# Minibinder variants against bean chalcone–flavanone isomerase

The target is chalcone–flavanone isomerase from Phaseolus vulgaris.

Target sequence: MATAPTITDVQVEFLHFPAVVTSPATAKTYFLGGAGERGLTIEGKFIKFTAIGVYLEDKAVASLATKWKGKPSEELINTLDFYRDIISGPFEKLIRGSKILQLSGTEYSRKVMENCVAHLKSVGTYGDAEAKGIEEFAEAFKKVNFPPGASVFYRQSPDGILGLSFSEDATIPGEEAVVIENKAVSAAVLETMIGEHAVSPDLKRSLASRLPAVLNGGIIV

Starting binder sequence: SKKDFSPELQELAQIALQKVLADMRESAGLTGPDPAKALGLSDEEVEELFVRIAKRLENANYV

The predicted pose of the binder on its target:
Amino acid sequence: MATAPTITDVQVEFLHFPAVVTSPATAKTYFLGGAGERGLTIEGKFIKFTAIGVYLEDKAVASLATKWKGKPSEELINTLDFYRDIISGPFEKLIRGSKILQLSGTEYSRKVMENCVAHLKSVGTYGDAEAKGIEEFAEAFKKVNFPPGASVFYRQSPDGILGLSFSEDATIPGEEAVVIENKAVSAAVLETMIGEHAVSPDLKRSLASRLPAVLNGGIIV
Amino acid sequence: SKKDFSPELQELAQIALQKVLADMRESAGLTGPDPAKALGLSDEEVEELFVRIAKRLENANYV
């Protein structure tokens, strides 16, 4: 009998990321692939702005195991294709972006959009349809403010859908504020977090350290 | 100057400034409710720091 994988909760500062969540919007259960802080060194001090949790639909295990089962964490952290397979895999991702410092919806979304547009342009997939998707993204955040502990949830479907929802805490809302239908845009947020040019080393390390046990055990609790 | 930045960026830069100043005070082993005063910084030096922080935030990928 295979040993059940150890899926643990993660604590980032005062923010708690449960090992398993169920979204009332989709009725789907997701496991925590990884979580980490995001920040910036300012005047020699590392200032933490957000914590990101990447939750994966259960079928991600079988999908990722095909290529990555048996690989040690040290190999995965240095393997771009591992992260590309997470971003582009045929399973749903639920990404929680929770705030450590207060951020306005306008300022937060401006930075996220800048990162997404830069990525889309760099891979040659930024056209009129993508620009429209980015405009819908920006509009969704206009009335939102993020005090410490507040969250945005990004639901990325393999069918090219990006669902956005907002919470004043870690509670996953039962309704999405907007649904954006664009394959390139749907993957862009996660690409900016764990992709080739992403600067989220804590999150990437978390994914590489946690997934081997899940892929080797084959059981999600 | 502070006025060169959007209101949203000014707000974030002020929050980051307070975090930076508090961390500097702690690293120096100093105490007191006002980190800038404890560090012996003039109002001009604090404003210069704010501007540097705001420019850093404006041009950085921090989310």
């Amino acid at each position: 009998m295979a040993t059940a994988p150890t899926i643990t909760d993660v604590q980032v500062e005062f923010l708690h990321f449960p090992a398993v969540v169920t979204s009332p919007a989709t009725a789907k259960t997701y496991f925590l692939g990884g979580a980490g802080e995001r920040g910036l060194t300012i005047e020699g001090k590392f200032i933490k702005f957000t914590a990101i949790g990447v939750y994966l639909e259960d079928k991600a295990v079988a999908s990722l195991a095909t290529k990555w089962k048996g690989k040690p964490s040290e190999e995965l952290i240095n393997t771009l294709d591992f992260y590309r397979d997470i971003i582009s895999g045929p399973f749903e991702k639920l990404i929680r972006g929770s705030k450590i410092l207060q951020l306005s919806g306008t300022e937060y979304s401006r930075k996220v959009m800048e990162n997404c547009v830069a990525h889309l342009k760099s891979v040659g997939t930024y056209g009129d349809a993508e620009a429209k998707g980015i405009e819908e993204f920006a509009e969704a955040f206009k009335k939102v403010n993020f005090p410490p502990g507040a969250s945005v949830f990004y639901r990325q479907s393999p069918d090219g859908i990006l669902g956005l929802s907002f919470s004043e805490d870690a509670t996953i809302p039962g309704e999405e504020a907007v649904v954006i239908e664009n394959k390139a845009v749907s993957a862009a947020v996660l690409e900016t977090m764990i992709g080739e040019h992403a600067v989220s080393p804590d999150l990437k390390r978390s994914l590489a350290s946690r997934l081997p046990a899940v892929l080797n055990g084959g059981i999600i609790v | 100057s502070k006025k060169d930045f959007s209101p949203e960026l000014q707000e974030l830069a002020q929050i980051a400034l307070q975090k930076v100043l508090a961390d500097m005070r702690e690293s120096a082993g100093l105490t007191g409710p006002d980190p800038a005063k404890a560090l012996g910084l003039s109002d001009e030096e604090v404003e210069e720091l704010f501007v540097r922080i705001a420019k850093r935030l404006e041009n950085a990928n921090y989310v």

All structures and binding effects here come from computation, not from measurement.

## Trial 1: L57E

With L57E, the binder is predicted to bind far worse, so the starting design stays. Leu57, in binder helix 3, rests against target Phe49 and hydrogen-bonds through its backbone to target Lys111. With glutamate there, the binder cannot be placed reliably. The likely cause is the cost of burying a charge beside an aromatic ring.

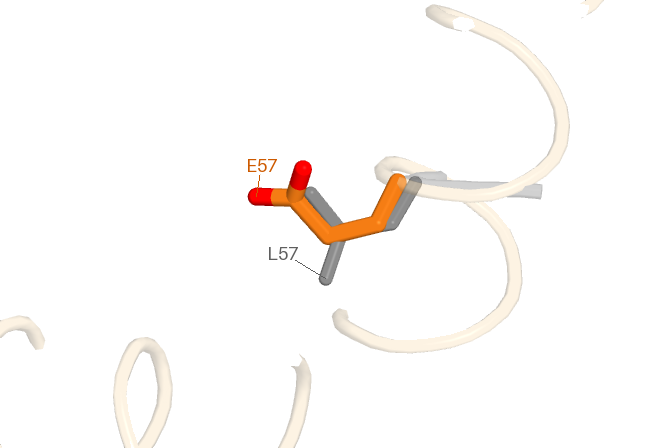
L57E, with the old binder laid onto the new pose, the old side chain gray and the new one orange; target residues, blue in other close-ups, are too distant to draw. These views use one predicted model apiece and draw its polar contacts as dashes; the description keeps to bonds found in a majority of the models.

## Trial 2: A16E

A16E greatly reduces predicted binding and is dropped. Ala16, in binder helix 1, only grazes target Ile42, yet the glutamate variant has no dependable docked position. A longer, charged side chain probably cannot fit beside this nonpolar surface. A residue can make little contact and still be hard to replace.

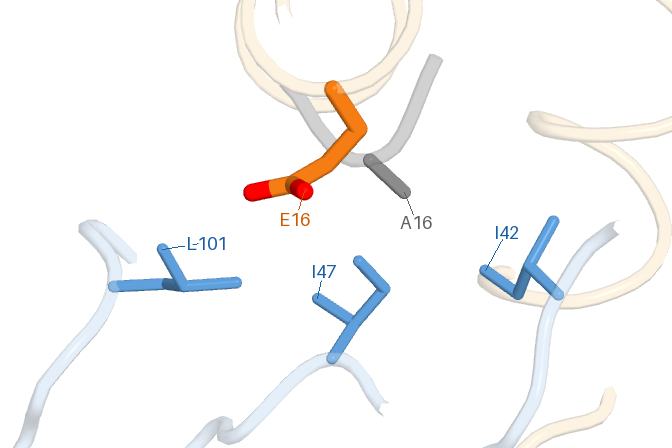
A16E, with target Ile42, Ile47 and Leu101.

## Trial 3: E11T

Predicted binding is essentially unchanged by E11T, which is not kept. Glu11 in binder helix 1 hydrogen-bonds to target Gln102, which the shorter threonine hardly reaches. That bond may be worth little, as is common where water competes, or gains elsewhere, such as binder Tyr62 meeting target Leu103, may offset its loss.

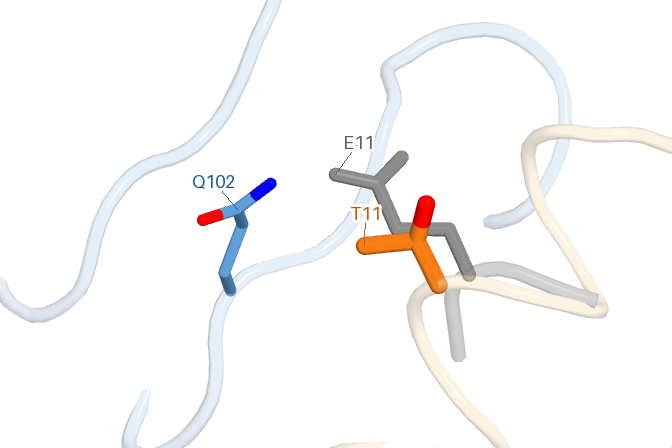
E11T beside target Gln102.

## Trial 4: N61K

N61K makes little difference to predicted binding, and asparagine stays. In the binder's C-terminal loop, Asn61 hydrogen-bonds to target Asn115, touches target Val199 and makes a backbone hydrogen bond to target Arg38. Lysine lies against Asn115 and Val199 without either bond. The backbone of binder Val63 now engages Arg38, which may compensate.

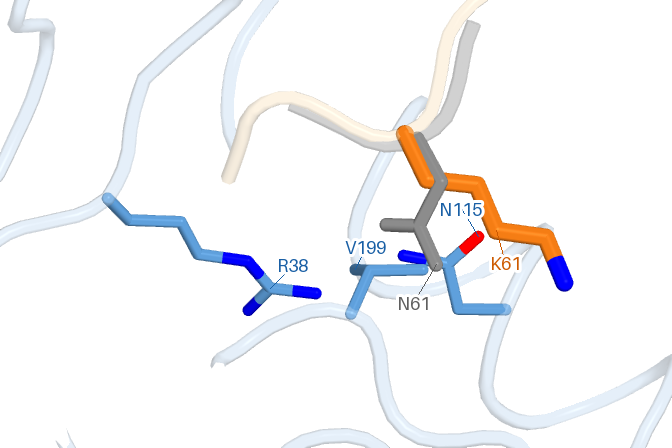
N61K among target Arg38, Asn115 and Val199.

## Trial 5: M24D

The M24D variant is predicted to bind about as well as the start and is set aside. Met24 in binder helix 1 only brushes target Glu43 and Lys45, whereas aspartate forms a salt bridge with that lysine. Meanwhile, binder Ser27 loses its hydrogen bond to the same lysine and binder Val20 leaves target Ile42, so this looks like an even trade.

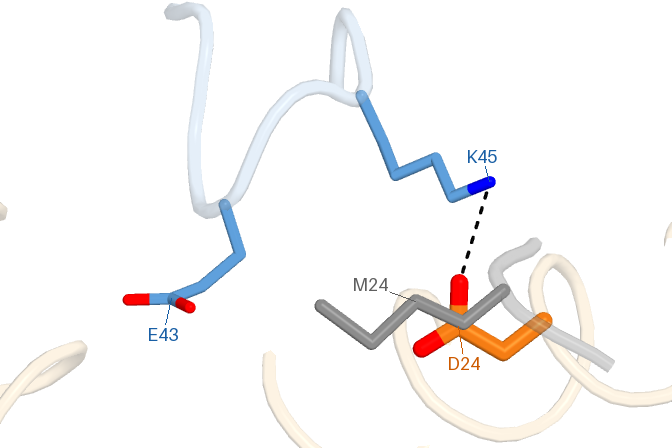
M24D near target Glu43 and Lys45.

## Trial 6: A60E

A60E leaves predicted binding much the same and is not adopted. At this binder loop position, alanine and glutamate both touch target Leu40 and hydrogen-bond through the backbone to target Lys111. The added carboxylate forms no salt bridge with the lysine, which may be why it brings no benefit.

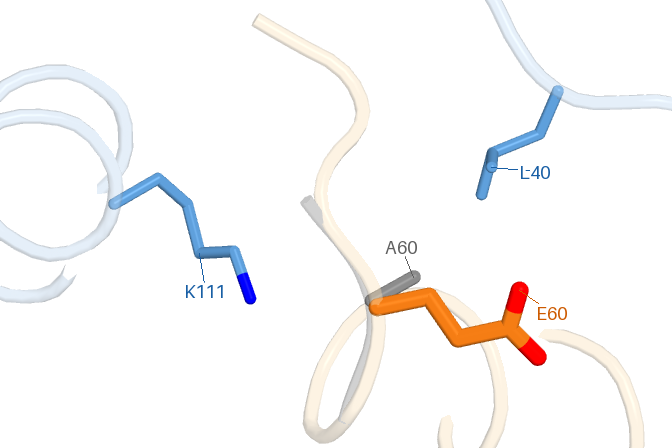
A60E, with target Leu40 and Lys111.

## Trial 7: V20I

With V20I, predicted binding holds steady, and the start remains the best design so far. In binder helix 1, either side chain sits against target Ile42 and Ile47. This hydrophobic patch seems to accept an extra carbon without rewarding it.

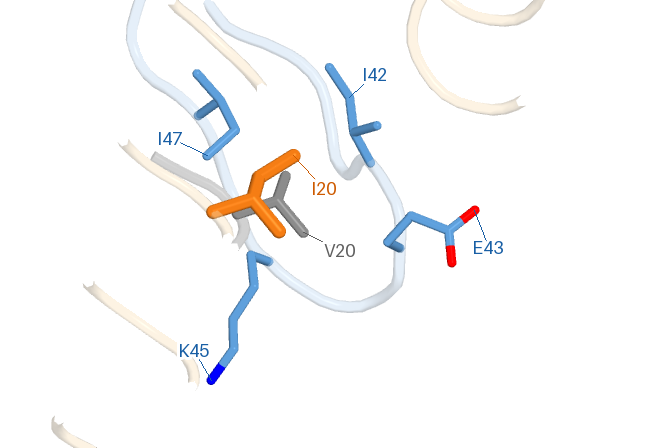
V20I facing target Ile42, Glu43, Lys45 and Ile47.

## Trial 8: A60G

A60G slightly improves predicted binding and is carried forward. Glycine gives up alanine's contact with target Leu40 but keeps the backbone hydrogen bond to target Lys111, and binder Tyr62 gains contact with target Leu103. Glycine allows backbone angles that are unfavorable for alanine and glutamate, so the loop may settle more comfortably. The Tyr62 contact is not a full explanation, since it also appears with E11T.

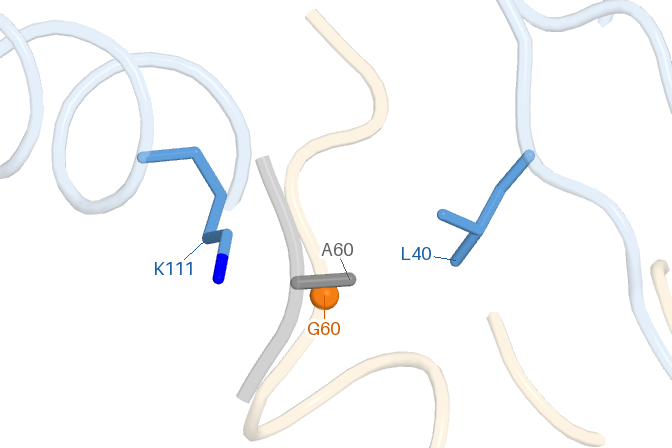
A60G beside target Leu40 and Lys111.

## Trial 9: V20H+G60E

The pair V20H+G60E is predicted to bind worse than the best design so far, and neither change is kept. In that design, binder Val20 touches target Ile42, Glu43 and Ile47. Histidine keeps Ile47 but exchanges the others for target Lys45, which loses contact with binder Asp23. Binder Glu60 restores the contact with target Leu40 and retains the backbone bond to target Lys111.

A polar ring may suit the isoleucine patch less well than valine or isoleucine does, and removing glycine may undo its small benefit. The two effects cannot be separated here.

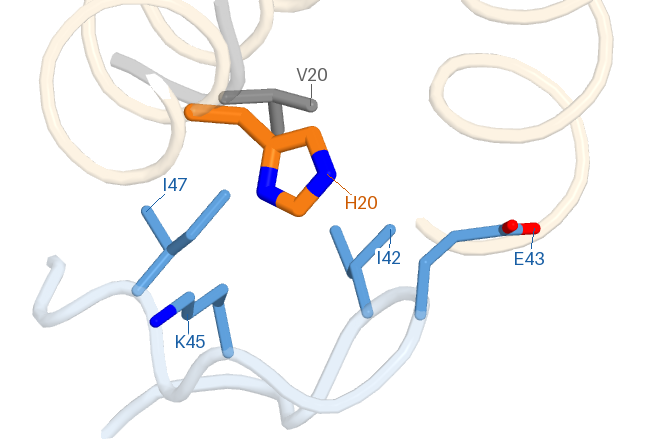
V20H, with target Ile42, Glu43, Lys45 and Ile47.

## Trial 10: I53V

Predicted binding is slightly improved by I53V, which joins A60G in the best design so far. Valine preserves isoleucine's contact from binder helix 3 to target Ile42, and binder Arg56 now leans on Ile42 too. The smaller side chain may let the helix fit more snugly, although the same Arg56 contact appears with V20I without a predicted gain.

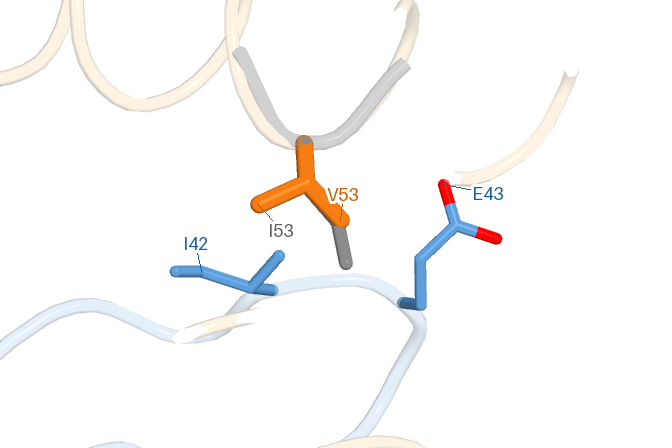
I53V next to target Ile42 and Glu43.

## Trial 11: I15T

I15T has no appreciable effect on predicted binding, so isoleucine is retained. Both residues reach from binder helix 1 to target Leu101, and threonine's methyl group may supply enough nonpolar surface. The hydrogen bond from binder Glu11 to target Gln102 is among the contacts lost, again suggesting that it is dispensable.

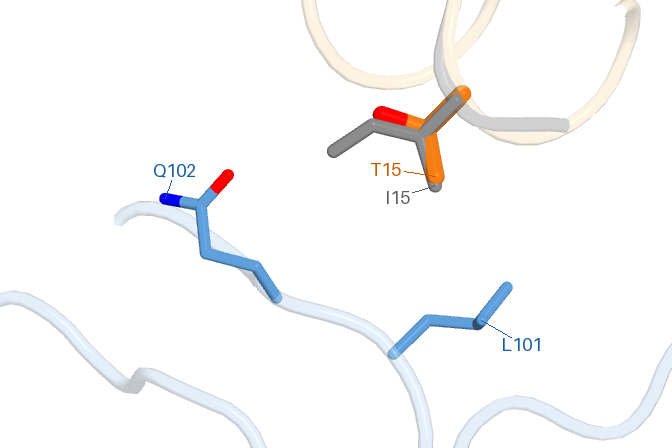
I15T, with target Leu101 and Gln102.

## Trial 12: K19I+S27K

With K19I+S27K, the binder is predicted to bind better, and both helix 1 changes are carried forward. Binder Lys19 lies against target Ile47 and Leu101; isoleucine keeps these and adds target Lys45. Binder Ser27 hydrogen-bonds to that lysine, whereas the longer Lys27 bonds to the backbone of target Gly44. Nearby, binder Val20 shifts from target Ile47 to Glu43.

Isoleucine plausibly suits its hydrophobic neighbors and removes a positive charge near target Lys45, while lysine's amino group is a good donor for a backbone carbonyl. Neither change is tested alone, so the credit belongs to the pair.

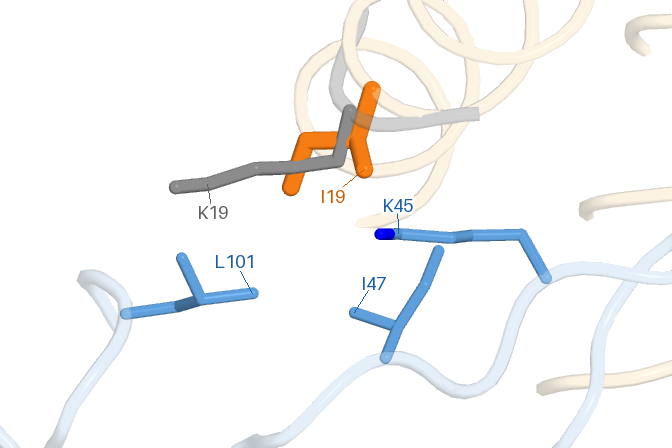
K19I among target Lys45, Ile47 and Leu101.

## Trial 13: E58Y

After E58Y, predicted binding is about level with the best design so far, which keeps glutamate. Glu58, in binder helix 3, hydrogen-bonds to target Lys111 through its backbone. Tyrosine preserves that bond and adds both packing and a backbone hydrogen bond with target Arg110. Binder Val63 loses its bond to target Arg38, possibly canceling the gain.

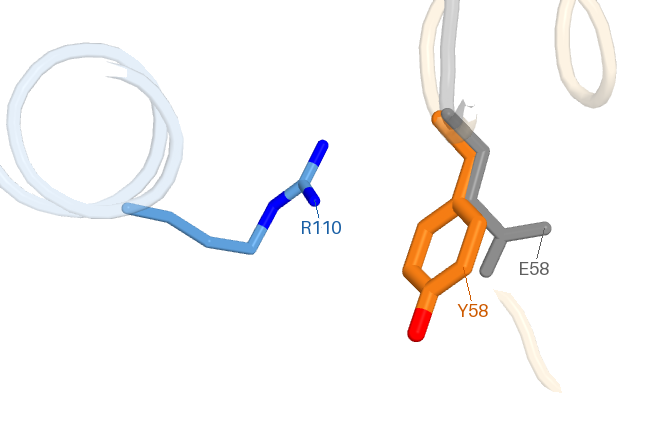
E58Y beside target Arg110.

## Trial 14: V63L

V63L leaves predicted binding effectively unchanged and is not kept. The binder's terminal Val63 nestles against target Tyr108, Lys111 and Val112, with a backbone hydrogen bond to target Arg38. Leucine exchanges Val112 for target Phe49 and Leu103, while binder Tyr62 loses its own contact with Leu103. The larger side chain seems mainly to redistribute the packing.

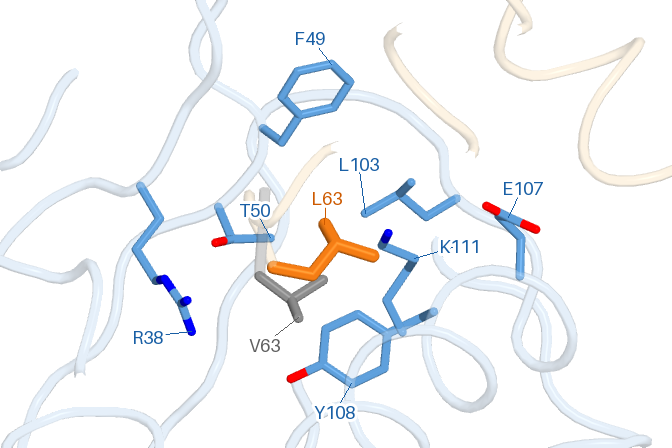
V63L, with target Arg38, Phe49, Thr50, Leu103, Glu107, Tyr108 and Lys111.

## The best design and what the target favors

The best design overall carries K19I+S27K+I53V+A60G. It is predicted to bind far better than the start, and its interface is modelled with confidence.

Final binder sequence: SKKDFSPELQELAQIALQIVLADMREKAGLTGPDPAKALGLSDEEVEELFVRVAKRLENGNYV

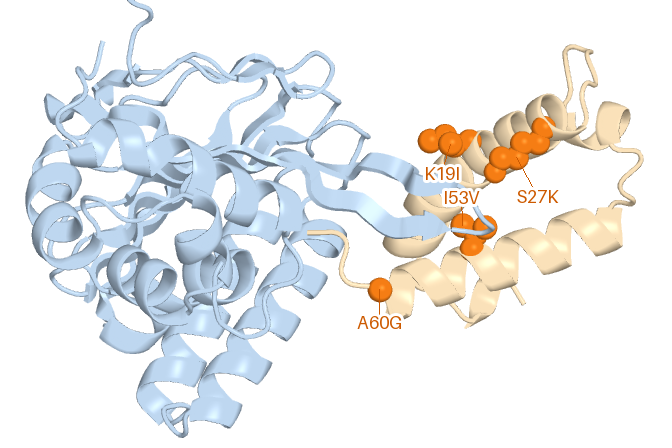
The final complex, with the target pale blue, the binder pale orange and the side chains that differ from the start as orange spheres.

The predictions favor a nonpolar face over target Ile42, Ile47, Phe49, Leu101 and Leu103, supplied by binder Leu12, Ile15, Ile19 and Val20 in helix 1 and Val53 and Leu57 in helix 3. Extra bulk is not expected to help everywhere: valine does as well as isoleucine at binder position 20 and slightly better at 53.

Around this face, binder Lys27, favored together with Ile19, bonds to the backbone of target Gly44. Binder Arg52 pairs with target Glu43 and binder Arg56 bonds to the backbone of target Thr41, though neither arginine is varied. The binder's C-terminal segment holds target Arg38 and Lys111 through backbone hydrogen bonds. Here the predictions slightly favor glycine at binder position 60 and accept valine or leucine at 63, beside a well-packed Tyr62.

Above all, the predictions argue against glutamate in place of binder Ala16 or Leu57, and less strongly against V20H+G60E. They also give little reason to chase a new salt bridge or hydrogen bond when existing contacts are lost in exchange.